Substitutions in an antibody Fv against dynein light chain roadblock

An arginine on the N-terminal helix of dynein light chain roadblock was the most distinctive residue of this site, placing a positive charge beside a largely hydrophobic sheet. All structures and binding outcomes described here came from a predictive model, and none was measured.

Target sequence: MAEVEETIKRIQSQKGVQGIIIVNAEGIPIKSTLDNSSTVQYAGNVHQLLMKARGMVRDIDPQNDLTFLRVRSKKNEIMIAPDKDYFLIVVQNPTE

Starting Fv: VH: QITLKESGPTLVKPTQTLTLTCTFSGFGELAFMEDFSWIRQPPGKALEWLASINPFYDRYYNPSLKSRLTVTKDTSKNQVVLTMTNMDPVDTATYYCARINITGLDYWGQGTLVTVSS VL: DIQMTQSPSSLSTSVGDRVTITCRASQDISDDLAWYQQKPGKAPKLLIYDADKLQSGVASRFSGSGSGTDFTFTISSLQPEDVATYFCQQNDGFPYTFGQGTKLEIK

In silico complex, binder last:
């Protein structure tokens, strides 16, 4: 509770971070620093992408498991870290 | 209750590789979001930051030791692991793991003394 | 690397006295400075962050001040349980660096 809010503040304060979203296993955002519209769009699209990426990794090697995704576009970078029943989304400026 | 505990060998011979494990608990279901650091302290000397790892497996190392250090993590075991190659007697120190917060290093393990001698 | 220089290296004083420890950074670190207390055989404990902010659960007799390169840590009235070594740490830039420590004893 207080620890989660402090962790969100820490991540949000890092240079270039535009926003952070925490999403549960059902694809429902439970915390976000972005507006509601952006939160829903990122959570839904990332959830679908994450499912496909996990499937691909396991299809290629059944003993393997996805640990994170990094999606870089012209305007931003989307960092995605799944763990058990949650996944973390951080939207940040592109790194050099 | 948030706790961190370092484990590994207490005696290492010169040139050997040291592996230390930090086991953390009390952060709840969102523990994977935390950043952890390794810090060491030679007897009677200043603390020295060694390495950090974030939720995206980005790894940060003290530049003076970078070629000798590797930090990894296993969120399924709640562990952060430090590996340091080519140990030397000057590396004798207490090794700590700590949580990085916006306020600083607010939770520390008890530390483990590693002695490097032949 | 940003060097942190503490003074004094040791200090012996009486219960109830005001204690002042200084820390100087080799370059401007704004207010990105923390103070830690370390008792013998124990891990450091965070006391002060952002130069002058008291960490939760820390006694109000501890305080900090300063910005830029010159920082001060103060214990307003020394207590017996305050016997420890005190460290400053900059977190403005990597690598994070610590002062060499000030050993505080009671006469």
């Amino acid at each position: 509770m207080a620890e989660v809010e402090e962790t969100i503040k820490r991540i949000q304060s890092q240079k270039g971070v535009q926003g952070i979203i925490i999403v549960n296993a059902e694809g429902i955002p439970i915390k976000s620093t972005l507006d509601n519209s952006s939160t829903v769009q990122y959570a839904g699209n990332v959830h679908q992408l994450l499912m496909k990426a996990r499937g691909m990794v396991r299809d290629i090697d059944p003993q393997n498991d996805l640990t994170f995704l990094r999606v870089r576009s012209k305007k931003n970078e989307i960092m995605i870290a799944p763990d058990k029943d949650y996944f973390l989304i951080v939207v940040q400026n592109p790194t050099e | 209750q948030i706790t961190l505990k370092e484990s590994g060998p207490t005696l290492v011979k010169p040139t050997q590789t040291l592996t230390l494990t930090c086991t953390f608990s009390g952060f709840g279901e969102l523990a994977f979001m935390e950043d952890f650091s390794w810090i060491r302290q030679p007897p009677g000397k200043a603390l020295e930051w060694l390495a950090s790892i974030n939720p995206f497996y980005d790894r940060y190392y003290n530049p003076s030791l970078k070629s000798r250090l590797t930090v990894t993590k296993d969120t399924s075991k709640n562990q952060v692991v430090l590996t340091m190659t080519n140990m030397d007697p000057v590396d004798t120190a207490t090794y700590y793991c700590a949580r990085i917060n916006i306020t600083g290093l607010d939770y520390w393990g008890q530390g483990t003394l590693v002695t490097v001698s032949s | 690397d940003i060097q942190m220089t503490q003074s004094p290296s040791s200090l012996s004083t009486s219960v109830g006295d005001r204690v002042t420890i200084t820390c100087r950074a080799s370059q401007d670190i704004s207010d990105d400075l923390a103070w830690y207390q370390q008792k013998p055989g124990k891990a450091p404990k965070l006391l002060i962050y952002d130069a002058d902010k008291l960490q939760s659960g820390v006694a109000s007799r501890f305080s900090g001040s300063g910005s830029g390169t010159d920082f001060t840590f103060t214990i307003s009235s020394l207590q017996p349980e305050d016997v420890a070594t005190y460290f400053c740490q900059q977190n403005d830039g990597f690598p994070y660096t610590f002062g060499q420590g000030t050993k505080l004893e009671i006469k």

Antibody residues carry H: or L: for the heavy or light chain, and target residues have no prefix. Numbering is sequential along each chain.

At the start, CDR-H1 spanned the helix and the sheet, CDR-H2 lay on the sheet, and CDR-H3 met the helix near Arg10. Each design was built on the current lead, initially the starting Fv, and compared with it.

The first design, H:Asp35Thr in CDR-H1, sharply decreased predicted affinity. The aspartate had formed a salt bridge with Arg10, whereas neutral threonine made no lasting contact. H:Arg99 also ended up near Arg10, so an attraction had probably given way to a repulsion.

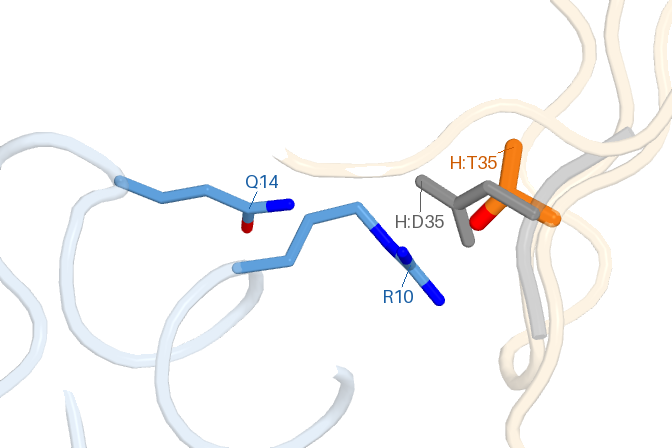
H:Asp35Thr, with the old side chain in gray, the new one in orange, and target residues Arg10 and Gln14 in blue. Throughout, dashed lines are the polar contacts of just the one model drawn; the description keeps to bonds found in a majority of the models.

H:Phe56Tyr in CDR-H2 was predicted to bind better and became the current lead. Phenylalanine had touched Met79, Ile80, Ala81, Leu88 and Val90, of which tyrosine kept Met79 and Val90. Meanwhile H:Pro55 reached Ile11 and H:Ile100 settled against Arg10, although CDR-H1 lost some contacts. The added hydroxyl may have shifted the ring, but these mixed changes did not clearly explain the gain.

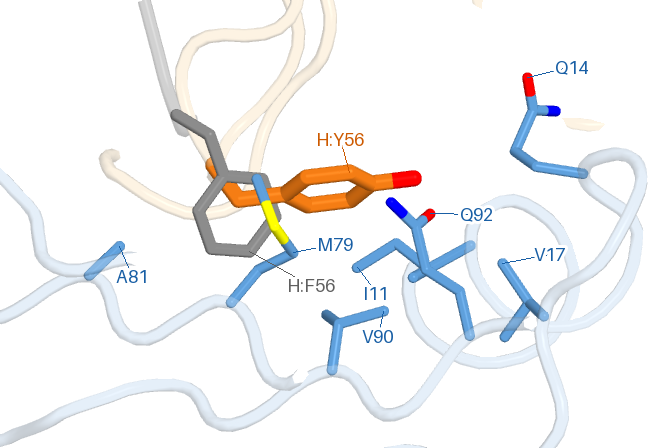
H:Phe56Tyr with Ile11, Met79, Ala81 and Val90.

H:Met33Asp in CDR-H1 was predicted to be very harmful. Methionine had lain against Thr7, Ile22 and Leu88, between helix and sheet, and the variant could not be placed reliably on the target. Burying a charge in such nonpolar surroundings was probably costly.

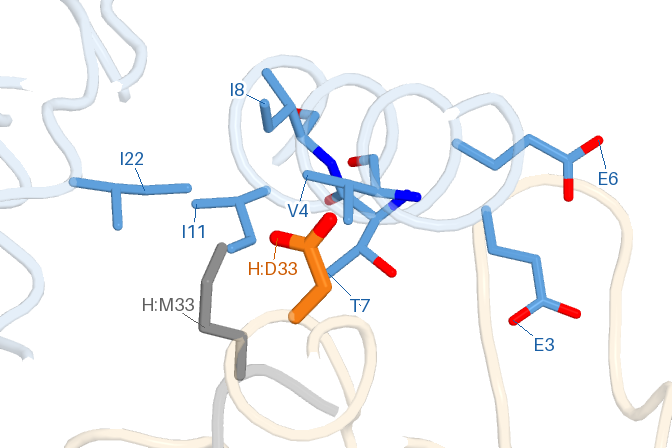
H:Met33Asp, laid onto the earlier design's pose, with Thr7, Ile11 and Ile22.

With H:Leu30Ile, also in CDR-H1, predicted affinity decreased steeply. Leucine had rested on Val4 and Tyr86, while its isomer yielded no trustworthy binding mode. Isoleucine is similarly hydrophobic but branches nearer the backbone, which suggested that shape mattered here.

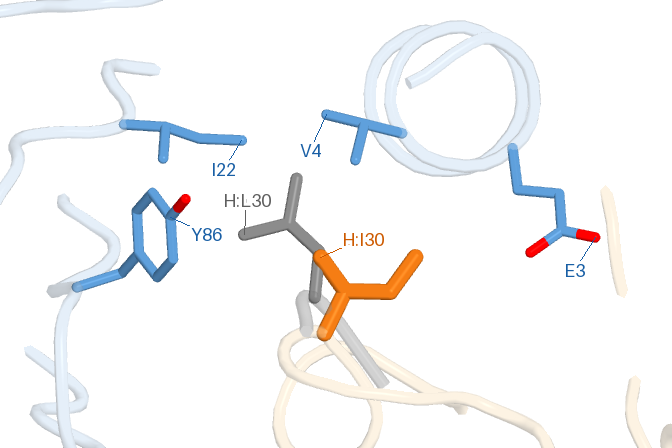
H:Leu30Ile with Val4, Ile22 and Tyr86.

The CDR-H1 substitution H:Glu34Tyr was far inferior by the score. Glutamate had made a hydrogen bond to Thr7, and tyrosine merely leaned against that residue. H:Met33 also lost Leu88, so the bulky ring may have disturbed its neighbor as well.

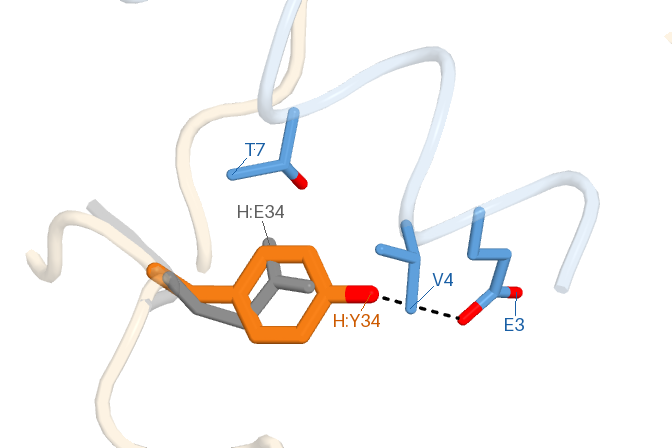
H:Glu34Tyr with Glu3, Val4 and Thr7.

H:Met33His was predicted to bind much worse. As with aspartate, no dependable arrangement of the complex emerged. Both replacements were more polar and less flexible than methionine, and presumably suited the space among Thr7, Ile22 and Leu88 poorly.

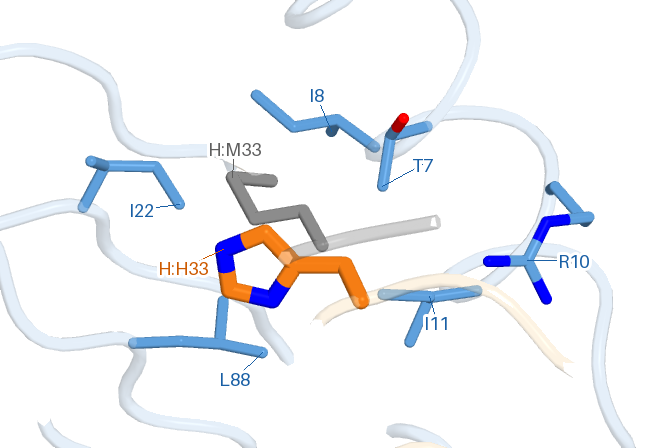
H:Met33His with Thr7, Ile22 and Leu88.

H:Tyr56His greatly decreased predicted affinity. Histidine retained Met79 and Val90 and added a hydrogen bond to Gln92, but H:Phe32 lost Phe87 and H:Pro55 lost Leu88. New hydrogen bonds, here and elsewhere in CDR-H2, apparently did not repay the lost hydrophobic contact.

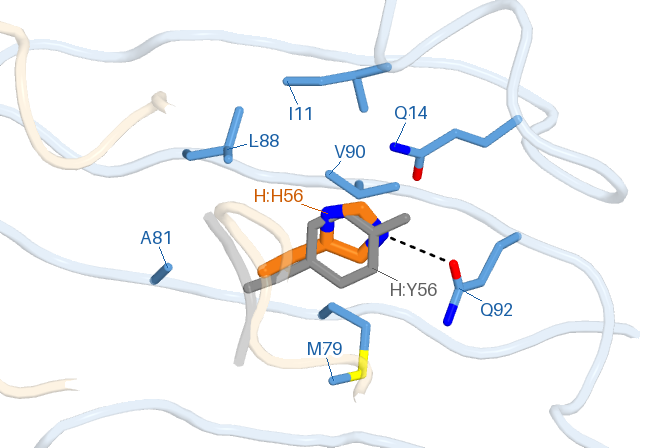
H:Tyr56His with Met79, Val90 and Gln92.

A design combining H:Tyr56Phe with L:Ser30Asp in CDR-L1 was inferior by the score. Phenylalanine recovered its original sheet contacts, while H:Pro55 left Ile11 and H:Ile100 no longer rested against Arg10. Neither light-chain residue engaged the target steadily. The result agreed with the earlier preference for tyrosine, though the substitutions were not separated.

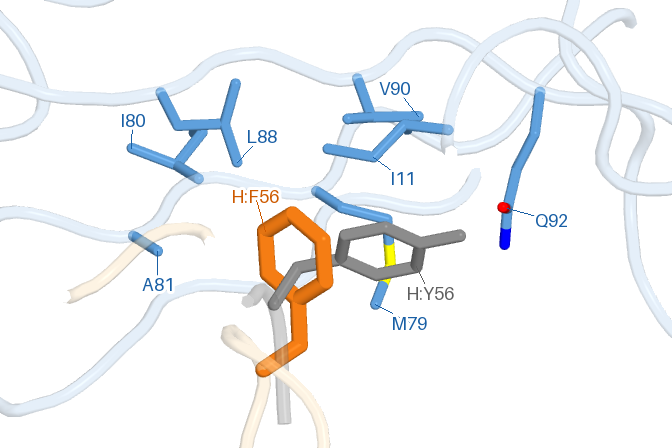
H:Tyr56Phe with Met79, Ile80, Ala81, Leu88 and Val90.

H:Glu29Pro in CDR-H1 was predicted to be strongly harmful. Glutamate had both touched Tyr86 and hydrogen-bonded to it. Proline stayed in contact but lacked a polar side chain for that bond, and its ring may also have constrained the loop.

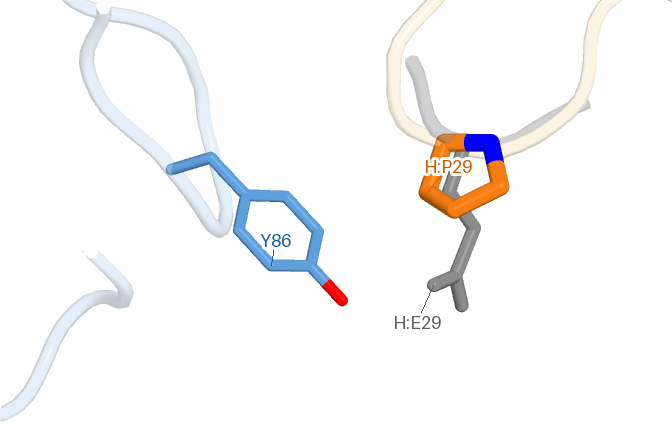
H:Glu29Pro with Tyr86.

Pairing H:Glu29Pro with H:Ile100Val in CDR-H3 also gave a large decrease in predicted affinity. The hydrogen bond to Tyr86 was again missing. Where isoleucine had rested against Arg10, the smaller valine made a backbone hydrogen bond to it, which did not rescue the design.

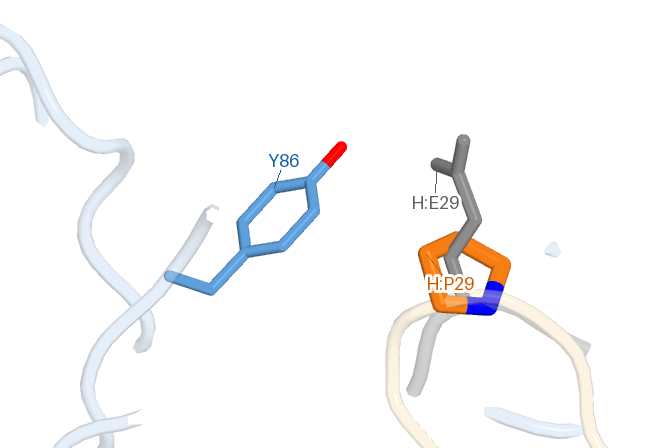
H:Glu29Pro in the paired design, with Tyr86.

H:Pro55Val in CDR-H2 increased predicted affinity and joined H:Tyr56 in the current lead. Proline had touched Ile11 and Leu88, and valine kept only Leu88. However, H:Phe32 regained Ala81, H:Met33 recovered a backbone hydrogen bond to Arg10, and framework residue H:Ile2 met Glu3. Removing the proline ring may have let the surrounding interface settle while preserving a small hydrophobic side chain.

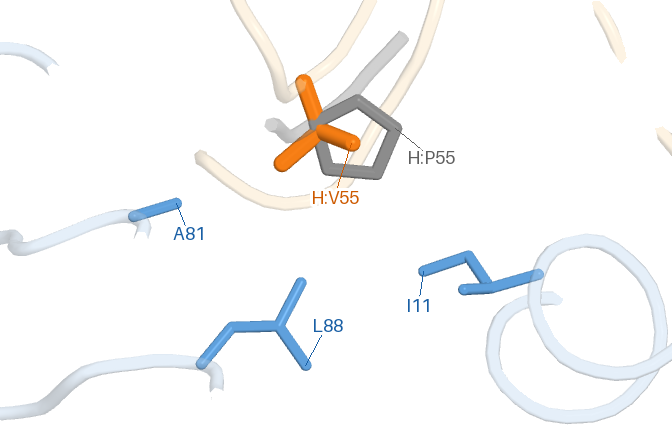
H:Pro55Val with Ile11, Ala81 and Leu88.

H:Tyr56Phe together with H:Ile102Leu in CDR-H3 was predicted to bind worse. In the current lead, H:Tyr56 hydrogen-bonded to Gln14 and touched Phe68, and phenylalanine gave up both for Ile80, Ala81 and Leu88. Leucine met Lys9 and Arg10 just as isoleucine had. The missing hydroxyl was therefore the likelier cause, although it was not isolated here.

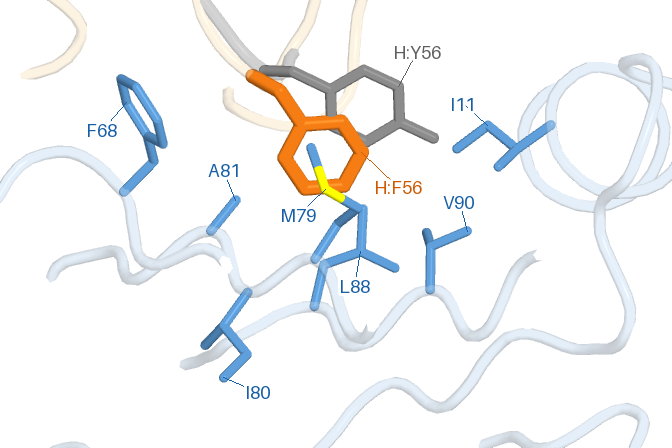
H:Tyr56Phe with Phe68, Met79, Ala81 and Leu88.

H:Leu30Ile, now made alongside the retained H:Val55, decreased predicted affinity. This time the complex could be modelled: leucine had reached Val4, Ile22 and Tyr86, whereas isoleucine reached only Val4. That supported the idea that leucine's shape let it span helix and sheet.

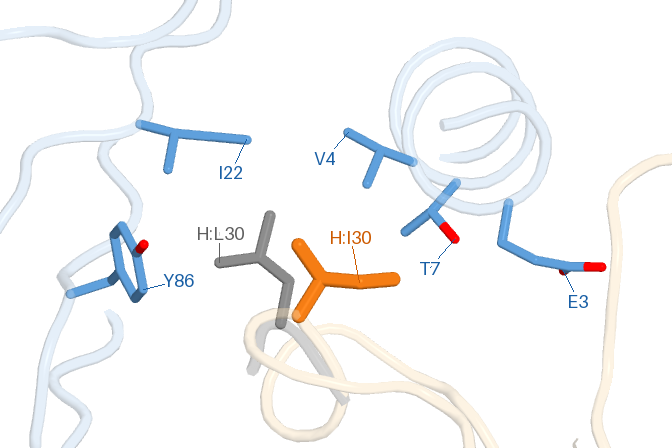
H:Leu30Ile with Val4, Thr7, Ile22 and Tyr86.

The combination of H:Leu30Ile and H:Val55Met was far inferior by the score. Its position on the target was too uncertain for contacts to be read. Methionine may have crowded the spot on Leu88 where valine had sat, adding to the penalty already seen for isoleucine.

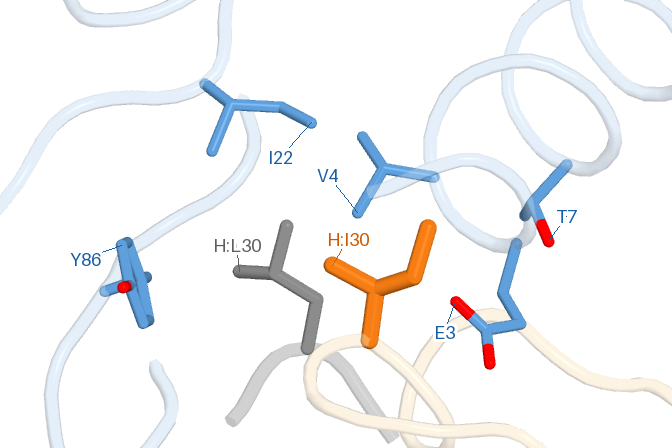
H:Leu30Ile in the paired design, with Val4, Ile22 and Tyr86.

H:Asp58Tyr in CDR-H2, made with L:Ser30Asp, was superior by the score, and both substitutions entered the current lead. H:Asp58 had formed a salt bridge with Arg70. Tyrosine held that arginine through a hydrogen bond and also lay against Phe68 and Met79, while H:Tyr56 lost its bond to Gln14. The light-chain position still had no lasting contact. Added aromatic packing was thus the plausible source of the gain, but H:Asp58Tyr was never tested alone.

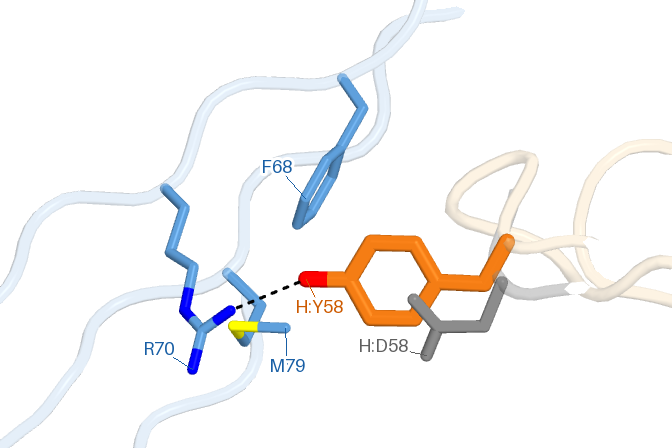
H:Asp58Tyr with Phe68, Arg70 and Met79.

H:Phe27Tyr and H:Phe32Asn, made together in CDR-H1, were predicted to be very harmful. No reliable placement was found for this variant. H:Phe27 had made no steady contact, but H:Phe32 had covered Ala81, Asp83, Tyr86, Phe87 and Leu88. Exchanging that ring for a small amide was the probable cause, though an effect of H:Tyr27 on the loop could not be excluded.

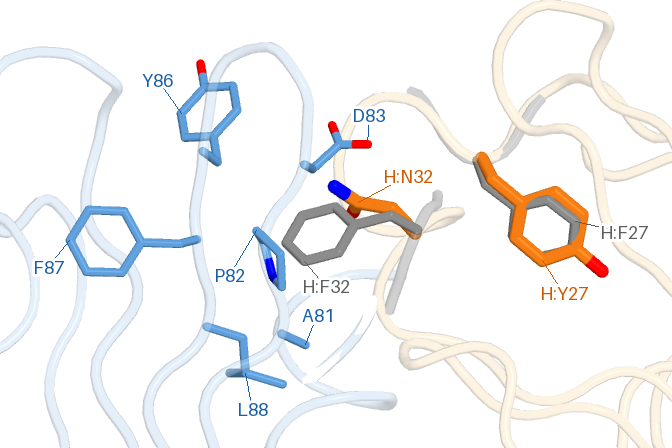
H:Phe32Asn and H:Phe27Tyr, laid onto the earlier design's pose, with Ala81, Asp83, Tyr86, Phe87 and Leu88.

Predicted affinity decreased with H:Asn101His in CDR-H3. Asparagine had hydrogen-bonded to Glu6, whereas histidine only grazed Glu6 and Arg10. Neighboring H:Ile100 also lost its backbone hydrogen bond to Arg10, suggesting that the larger ring loosened the loop's fit against the helix.

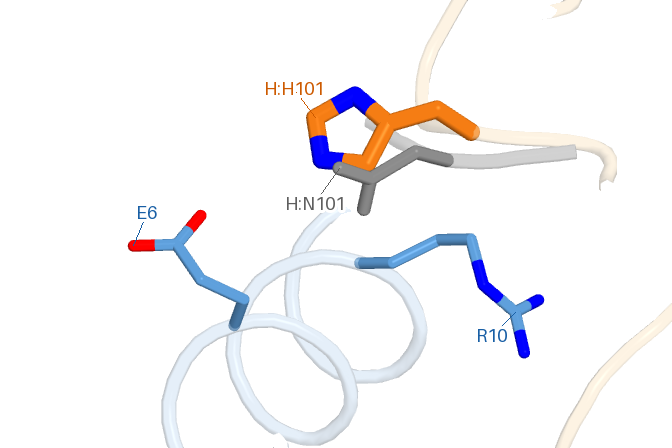
H:Asn101His with Glu6 and Arg10.

H:Tyr56Asn was predicted to bind far worse. Tyrosine had by then rested on Phe68, Met79 and Ala81, and asparagine kept only Met79. H:Tyr58 lost Phe68 too. As with histidine, a smaller polar side chain seemed a poor cover for this part of the sheet.

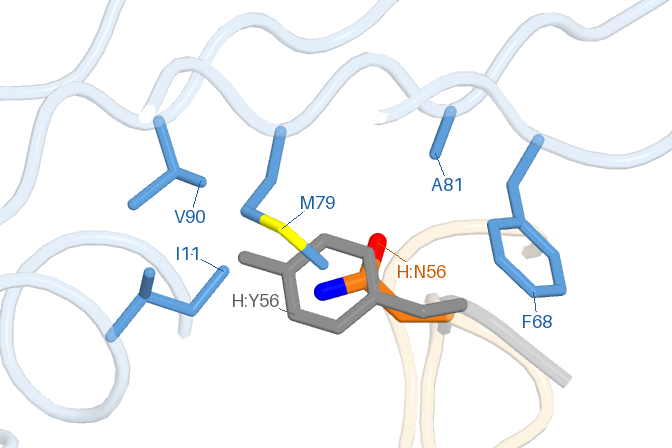
H:Tyr56Asn with Phe68, Met79 and Ala81.

The best design overall carried H:Pro55Val, H:Phe56Tyr, H:Asp58Tyr and L:Ser30Asp. It was predicted to bind far better than the starting Fv, and its interface was modelled with confidence.

Final Fv: VH: QITLKESGPTLVKPTQTLTLTCTFSGFGELAFMEDFSWIRQPPGKALEWLASINVYYYRYYNPSLKSRLTVTKDTSKNQVVLTMTNMDPVDTATYYCARINITGLDYWGQGTLVTVSS VL: DIQMTQSPSSLSTSVGDRVTITCRASQDIDDDLAWYQQKPGKAPKLLIYDADKLQSGVASRFSGSGSGTDFTFTISSLQPEDVATYFCQQNDGFPYTFGQGTKLEIK

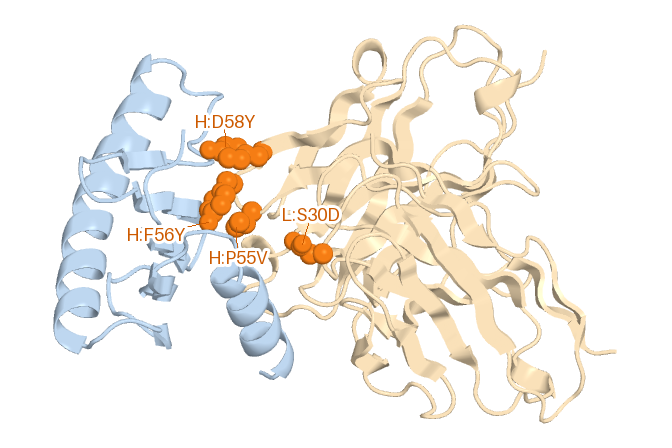
The whole final complex, with the target in pale blue, the antibody in pale orange and the side chains that differ from the start as orange spheres.

On the sheet and its junction with the helix, the predictions favored hydrophobic side chains of particular shapes: leucine at H:30, flexible methionine at H:33 and probably an aromatic ring at H:32. In CDR-H2 they favored compact valine at H:55 against Leu88, and tyrosines at H:56 and H:58 over Phe68 and Met79, with the latter also reaching Arg70.

Around that core they favored matched polar partners: H:Asp35 for Arg10, H:Glu34 for Thr7, H:Glu29 for Tyr86 and H:Asn101 for Glu6. The changes to avoid were those that broke these pairings, moved the branch point at H:30, or put charged or small polar side chains into the hydrophobic core, even when they brought a new hydrogen bond.